Substitutions in a minibinder against a bacterial short-chain dehydrogenase/reductase

The target was a bacterial short-chain dehydrogenase/reductase (SDR).

Target sequence: MRKALPLLNDGASVILTASTAADNGQEAFGTYAASKAAIRSFARTWSNELKGRGIRVNAVSPGGVETPGLTDIFGGEEALAAVKDHVAATVAKGRIGRPEEVAATVAFLASEQSSYIVGANIHVDGGQNQI

Starting minibinder sequence: MNEEEFARMAFRAARVLEPIRGPEMTMILVYRDKSGRVRVIDVRIVARRRGSRVVIRVTSNDPYVERMVRRLVRERL

Folding the sequences together gives this model.
């Protein structure tokens, strides 16, 4: 039976993937938005429960970001292209986000550089929900 | 935090996803092990509608976490 190994230092970091959908009222996204709001809420409650162990829990909320399998999610190349065009027309950055841009925020939240960020929700959304 | 604790956290999150249907989540744990090495464990849980059923797929870069989360999800779903 595998036993839990104690960590030698404080500063474990848990990063949850929420979504900009949790913080906007986009039509037809109610079930998805509700699930992502629940995940965002776990960042708060688990941070509070784990604070005595030096464990931080934060959420990252991506907007429109290109990921593997996105074609399958939207049902084809034509549908994906339409989504990309919509994002380009509506977000301040003028384009869909890249997975590396989300990964960079995750890496920051994992590092000691974010040591005072606890229970937060960091939007990586090209401005979608911010302005 | 260790692999077992992380897997149980992922399972708790997955229980919220099942009643809502269609969502996905990723959780990432980053910690420094006893040797001082940084370890990264991820879990991705995807719910897909397949006809009248929801199919739950679990993947992880840690085989123990993957198997444990899959087992917990099957026992409760």
């Amino acid at each position: 039976m595998r036993k839990a190994l104690p960590l030698l230092n404080d500063g474990a970091s848990v990063i949850l993937t929420a979504s900009t959908a949790a913080d906007n009222g986009q039509e037809a996204f109610g079930t998805y938005a509700a699930s992502k709001a629940a995940i965002r809420s776990f960042a708060r409650t688990w941070s509070n429960e784990l604070k005595g162990r030096g464990i931080r829990v934060n959420a990252v909320s991506p907007g429109g970001v290109e990921t593997p399998g996105l074609t399958d999610i939207f049902g084809g190349e034509e549908a994906l292209a339409a989504v990309k065009d919509h994002v380009a027309a509506t977000v301040a950055k003028g384009r869909i986000g890249r997975p590396e841009e989300v990964a960079a925020t995750v890496a920051f939240l994992a590092s000691e550089q974010s040591s005072y960020i606890v229970g937060a929700n960091i939007h990586v959304d090209g401005g979608q929900n911010q302005i | 935090m260790n692999e077992e604790e992380f897997a149980r956290m992922a399972f708790r999150a997955a229980r919220v996803l099942e009643p809502i249907r269609g969502p996905e989540m990723t959780m990432i744990l980053v910690y420094r092990d006893k040797s001082g090495r940084v370890r990264v464990i991820d879990v991705r849980i995807v719910a897909r509608r397949r006809g009248s059923r929801v199919v739950i797929r679990v993947t992880s870069n840690d085989p123990y976490v993957e198997r444990m989360v899959r087992r917990l999800v099957r026992e409760r779903l």

All structures and changes in binding described here were predicted computationally, and none was measured.

(1) The binder substitution Leu29Val underperformed the starting design in silico. Leu29, in the binder's first strand, had only grazed target Ala12, Ser13 and Val14, yet the valine variant could not be placed reliably on the target. Such light contacts did not explain the result.

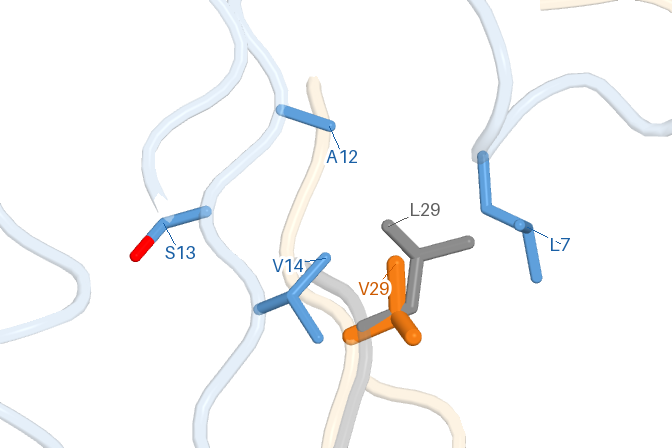
Binder Leu29Val is shown near target Leu7, Ala12, Ser13 and Val14, with the old side chain gray, the new one orange and target residues blue. Throughout, dashed lines are the polar contacts of just the one model drawn; the discussion ignores those that don't recur across predictions.

(2) Pro19Arg had a positive predicted effect, and the variant became the running best. Neither residue made a lasting target contact from this first-helix position, while binder Val16 and Ile20 lost their packing against target Ala38 and Thr31, respectively. The contacts did not account for the gain, but removing a proline may have steadied the helix.

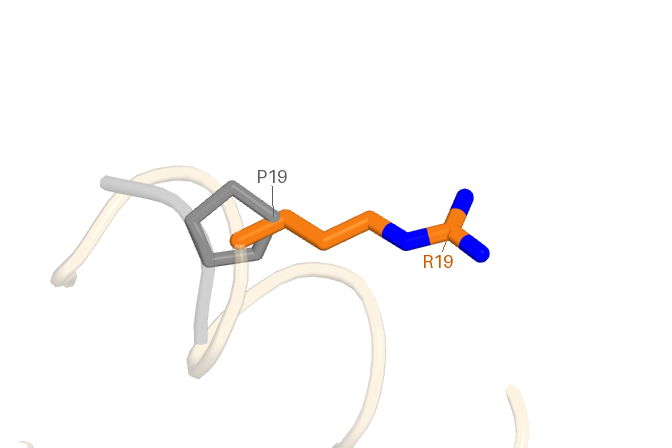
Binder Pro19Arg is shown with no target residue close enough to draw.

(3) With Met27Pro, the predicted effect was strongly negative. Met27, in the binder's first strand, had rested against target Leu16 and Trp46, and the variant had no dependable binding mode. Proline lacks both methionine's reach and a backbone amide hydrogen, so it may have disrupted the packing and the strand together.

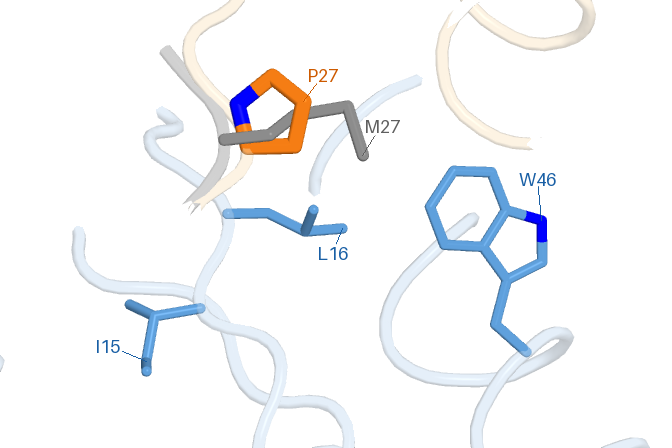
Binder Met27Pro is shown with target Ile15, Leu16 and Trp46.

(4) The pair Arg21Val and Ile28Val greatly underperformed the running best in silico. Binder loop residue 21 still brushed target Thr31, and strand residue 28 kept its backbone hydrogen bond with target Ile15. Binder Ile20 even regained packing against target Thr31. These contacts left the loss unexplained, and neither substitution was isolated.

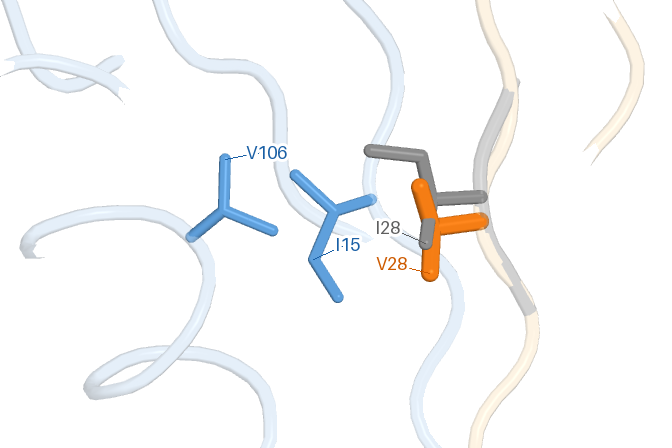
Binder Ile28Val is shown with target Ile15 and Val106.

(5) Arg21Leu alone had a negative predicted effect. Like arginine, leucine made only marginal contact with target Thr31. Both variants with a hydrophobic residue here fared worse, suggesting that this binder loop position might prefer a polar or charged side chain.

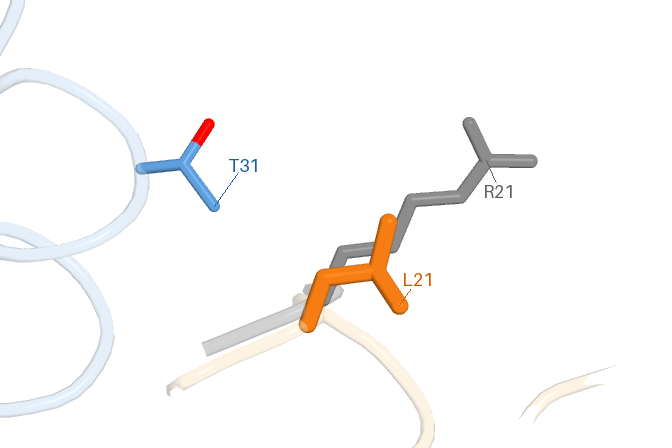
Binder Arg21Leu is shown beside target Thr31.

(6) Combining Met9Asn with Met27Val produced a large negative predicted effect. Met9, in the binder's first helix, had packed against target Trp46, and binder Met27 against target Leu16 and Trp46. No reliable complex emerged for the variant. Shortening both side chains, and making one polar, probably removed much of the hydrophobic cover around the tryptophan.

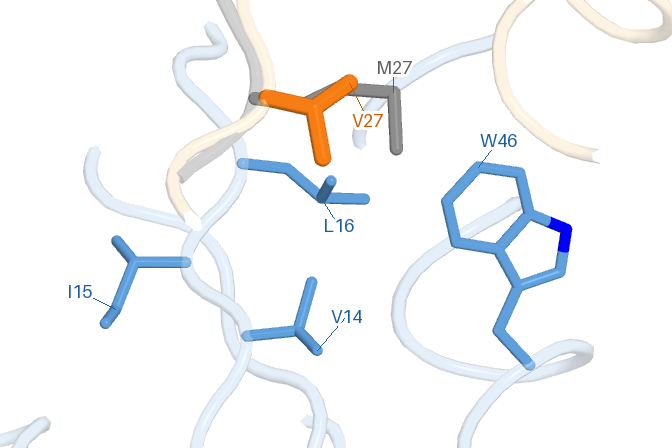
Binder Met27Val is shown with target Val14, Ile15, Leu16 and Trp46.

(7) Glu24Gln underperformed in silico. At the start of the binder's first strand, Glu24 had formed a salt bridge and a backbone hydrogen bond with target Lys36, whereas glutamine only skimmed target Lys36 and Ile39. Because the side chains are similar in size, the missing negative charge was the likely cause.

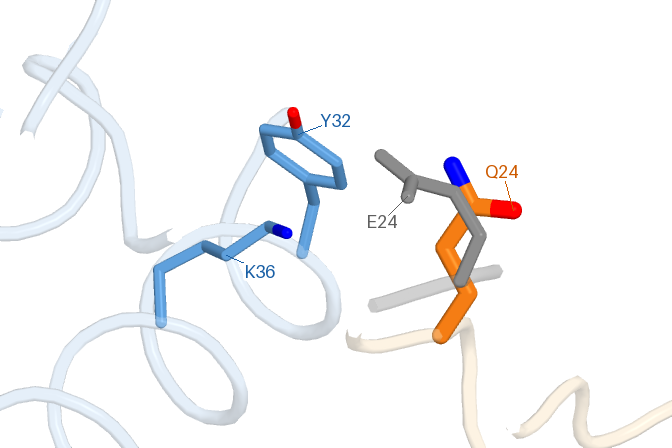
Binder Glu24Gln is shown with target Tyr32 and Lys36.

(8) On its own, Met27Val had a negative predicted effect. Valine preserved the packing against target Leu16 but no longer reached target Trp46, suggesting that length mattered as well as hydrophobicity. The loss was smaller than in variant 6, implying that Met9Asn had added to the damage there.

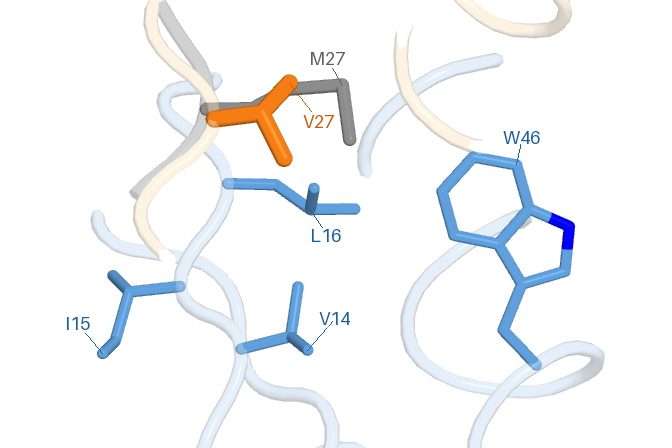
Binder Met27Val is shown among target Val14, Ile15, Leu16 and Trp46.

(9) Ala13Leu with Leu29Phe underperformed the running best in silico. In the binder's first helix, residue 13 went from slight contact with target Phe42 to packing against Phe42 and Trp46. Binder Phe29 settled against target Ala12, replacing leucine's faint contacts. The added packing did not explain the loss, which could not be assigned to either substitution.

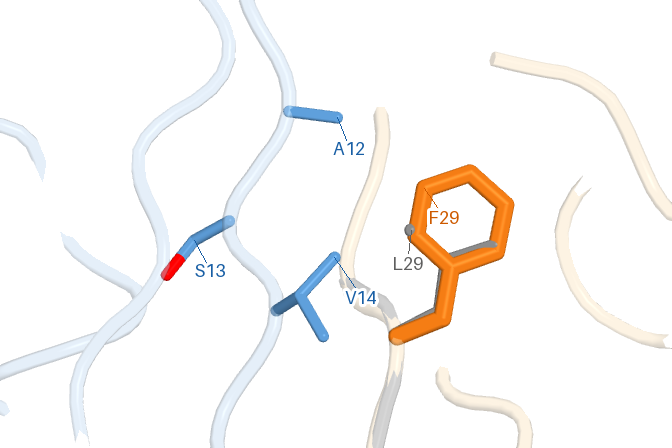
Binder Leu29Phe is shown with target Ala12, Ser13 and Val14.

(10) Leu29Tyr was about neutral in silico and was not carried forward. Tyrosine packed against target Ala12 and Val14, which leucine had only grazed, and binder Arg12 gained a salt bridge with target Glu49. The position apparently had room for an aromatic ring but drew no clear benefit from it.

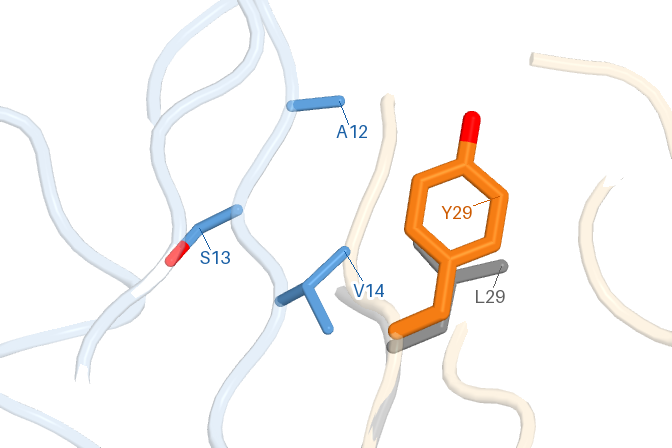
Binder Leu29Tyr is shown with target Ala12, Ser13 and Val14.

(11) For Val16Ala with Tyr64Arg, the predicted effect was negative. First-helix residue 16 still packed against target Phe42, while residue 64, in the binder's second helix, had no persistent target contact before or after. Alanine may have buried less of the phenylalanine ring, although an effect of Tyr64Arg on the binder's fold could not be excluded.

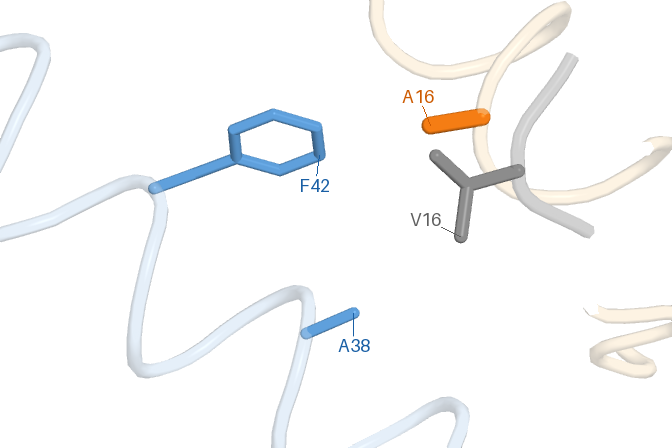
Binder Val16Ala is shown with target Ala38 and Phe42.

(12) Ile20Pro with Thr26Val underperformed by a wide margin in silico. Binder Ile20 had packed against target Ser35 from the first helix, and binder Thr26 had paired its backbone with target Thr17. The variant's placement was uncertain. Proline may have distorted the helix, but its contribution could not be separated from that of Thr26Val.

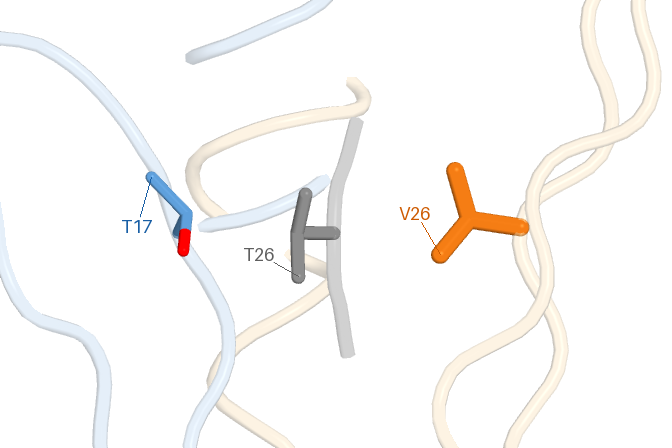
Binder Thr26Val is shown near target Thr17, with the variant laid onto the earlier design's pose.

(13) The predicted effect of Glu5Asp with Leu17Lys, both in the binder's first helix, was strongly negative. Glu5 had formed a salt bridge with target Arg53, and Leu17 had lightly touched target Ser35. Neither replacement held a consistent contact, and the binder sat differently on the target. Aspartate may have been too short for the salt bridge, or lysine's charge poorly suited to a hydrophobic position.

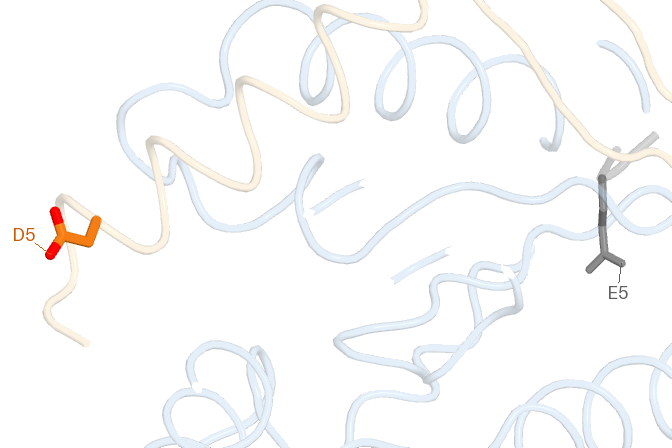
Binder Glu5Asp is shown with the old binder laid onto the variant's pose and no target residue close enough to draw.

(14) Phe6Glu markedly underperformed in silico. Although this first-helix phenylalanine had scarcely contacted target Val14, the variant yielded no trustworthy complex. Direct contact explained little, but the ring may have supported hydrophobic packing within the binder that a carboxylate could not sustain.

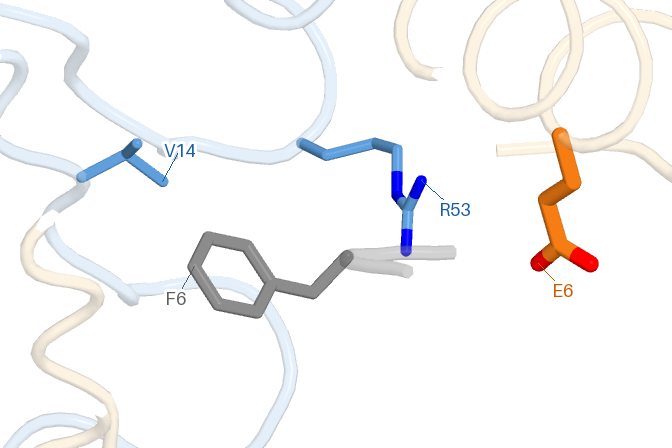
Binder Phe6Glu is shown near target Val14 and Arg53, with the variant laid onto the earlier design's pose.

(15) Ile20Leu greatly outperformed the running best in silico and was carried forward with Pro19Arg. Both isomers packed against target Ser35, and binder Met1 gained a backbone hydrogen bond to target Asp10. These modest changes did not readily explain so large a gain. Leucine, which lacks isoleucine's beta branch, may have better suited the end of the helix.

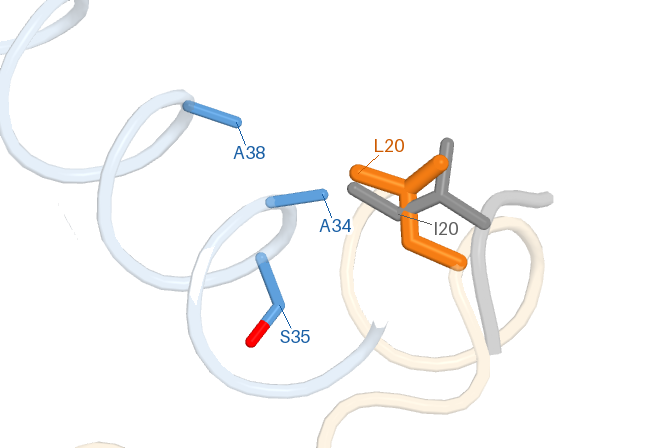
Binder Ile20Leu is shown with target Ala34, Ser35 and Ala38.

(16) Glu5Tyr with Met27Asn had a large negative predicted effect. The substitutions removed the charge that had paired with target Arg53 and the hydrophobic side chain that had lain against target Leu16 and Trp46. No well-defined binding mode remained. Either loss could have contributed, consistent with earlier variants at both positions.

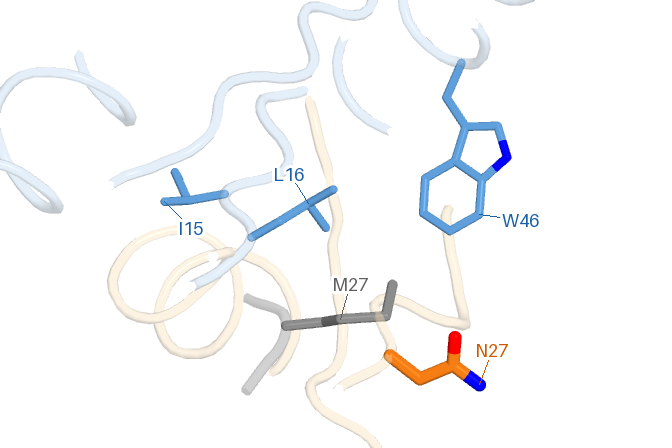
Binder Met27Asn is shown near target Ile15, Leu16 and Trp46, with the variant laid onto the earlier design's pose.

(17) Pro23Gly with Thr26Ser outperformed in silico, and both joined the running best. Binder loop residue 23 exchanged packing against target Tyr32 for light contact with Thr31 and Ser35. Binder Ser26 kept the backbone pairing with target Thr17 but lacked threonine's additional hydrogen bond to it. As the binder shifted, its Glu24 gained packing against target Tyr32 and moved a backbone hydrogen bond from target Lys36 to Ser35. Binder Met25 also packed against target Ser35, while binder Met1 lost its bond to target Asp10. A more flexible loop may have let the strand settle, although neither substitution was tested alone.

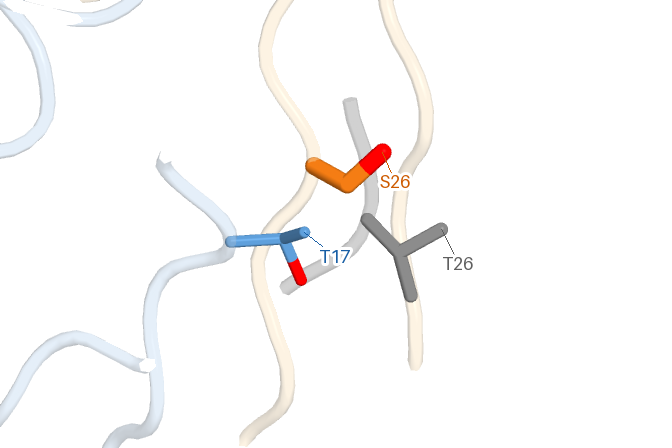
Binder Thr26Ser is shown beside target Thr17.

(18) Leu29Val, repeated on this running best, left predicted binding essentially unchanged and was not retained. Valine packed against target Val14, which leucine had only brushed, and so did binder Met9. Binder Met1 traded packing against target Leu50 for packing against Ala12 and a backbone hydrogen bond to Asp10. The contrast with variant 1 suggested that tolerance for valine depended on the rest of the binder.

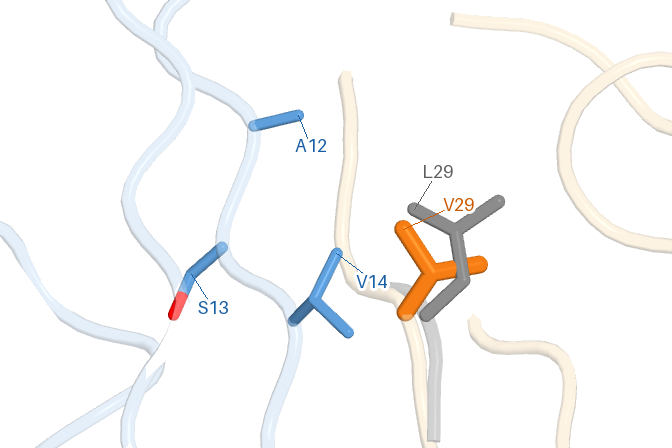
Binder Leu29Val is shown with target Ala12, Ser13 and Val14.

(19) Gly22Pro underperformed severely in silico. This binder loop residue lost its slight contacts with target Thr31 and Ser35. Binder Glu24 and Met25 gave up the contacts with target Tyr32 and Ser35 acquired in variant 17, and the backbone hydrogen bond from Glu24 returned to target Lys36. Proline probably prevented a loop conformation available to glycine.

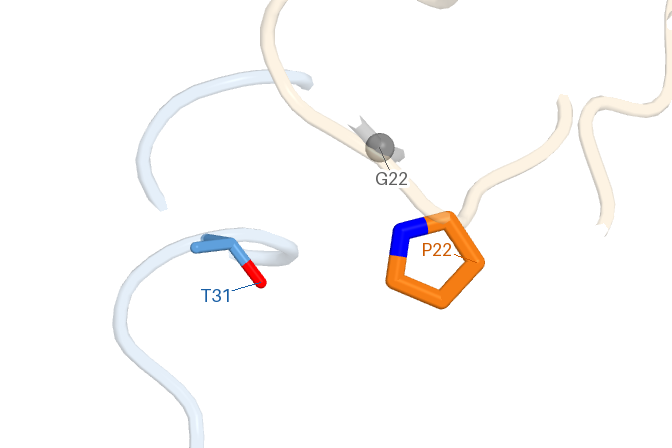
Binder Gly22Pro is shown near target Thr31.

The best design overall was variant 17, which carried Pro19Arg, Ile20Leu, Pro23Gly and Thr26Ser. It far outperformed the starting design in silico, and its interface was predicted with confidence.

Final sequence: MNEEEFARMAFRAARVLERLRGGEMSMILVYRDKSGRVRVIDVRIVARRRGSRVVIRVTSNDPYVERMVRRLVRERL

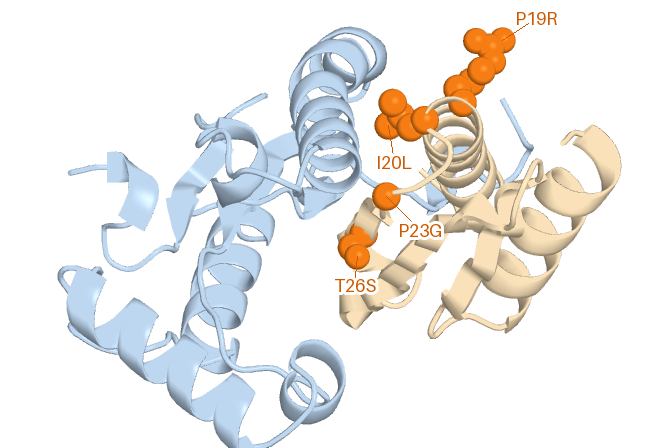
The whole final complex is shown with the target pale blue, the binder pale orange and side chains that differ from the start as orange spheres.

For this target, the predictions favored a strand paired through the backbones of binder residues 26, 28 and 30 with target Thr17, Ile15 and Ser13, respectively. Beside it, they favored long hydrophobic side chains around target Trp46, with binder Met27 also reaching target Leu16 and binder Met9 reaching target Leu50. Further along the helix, the preferred arrangement placed binder Val16 against target Phe42 and binder Leu20 against target Ala34 and Ser35. Glutamates at binder positions 24 and 5 complemented target Lys36 and Arg53, respectively, although only Glu24 was tested alone.

The predictions disfavored shorter or polar replacements for binder Met27, glutamate in place of Phe6, hydrophobic replacements for Arg21, and proline at positions 19, 22 and 27. Extra bulk at binder position 29 brought no predicted benefit, and the favored loop between helix and strand had flexible glycines at positions 22 and 23.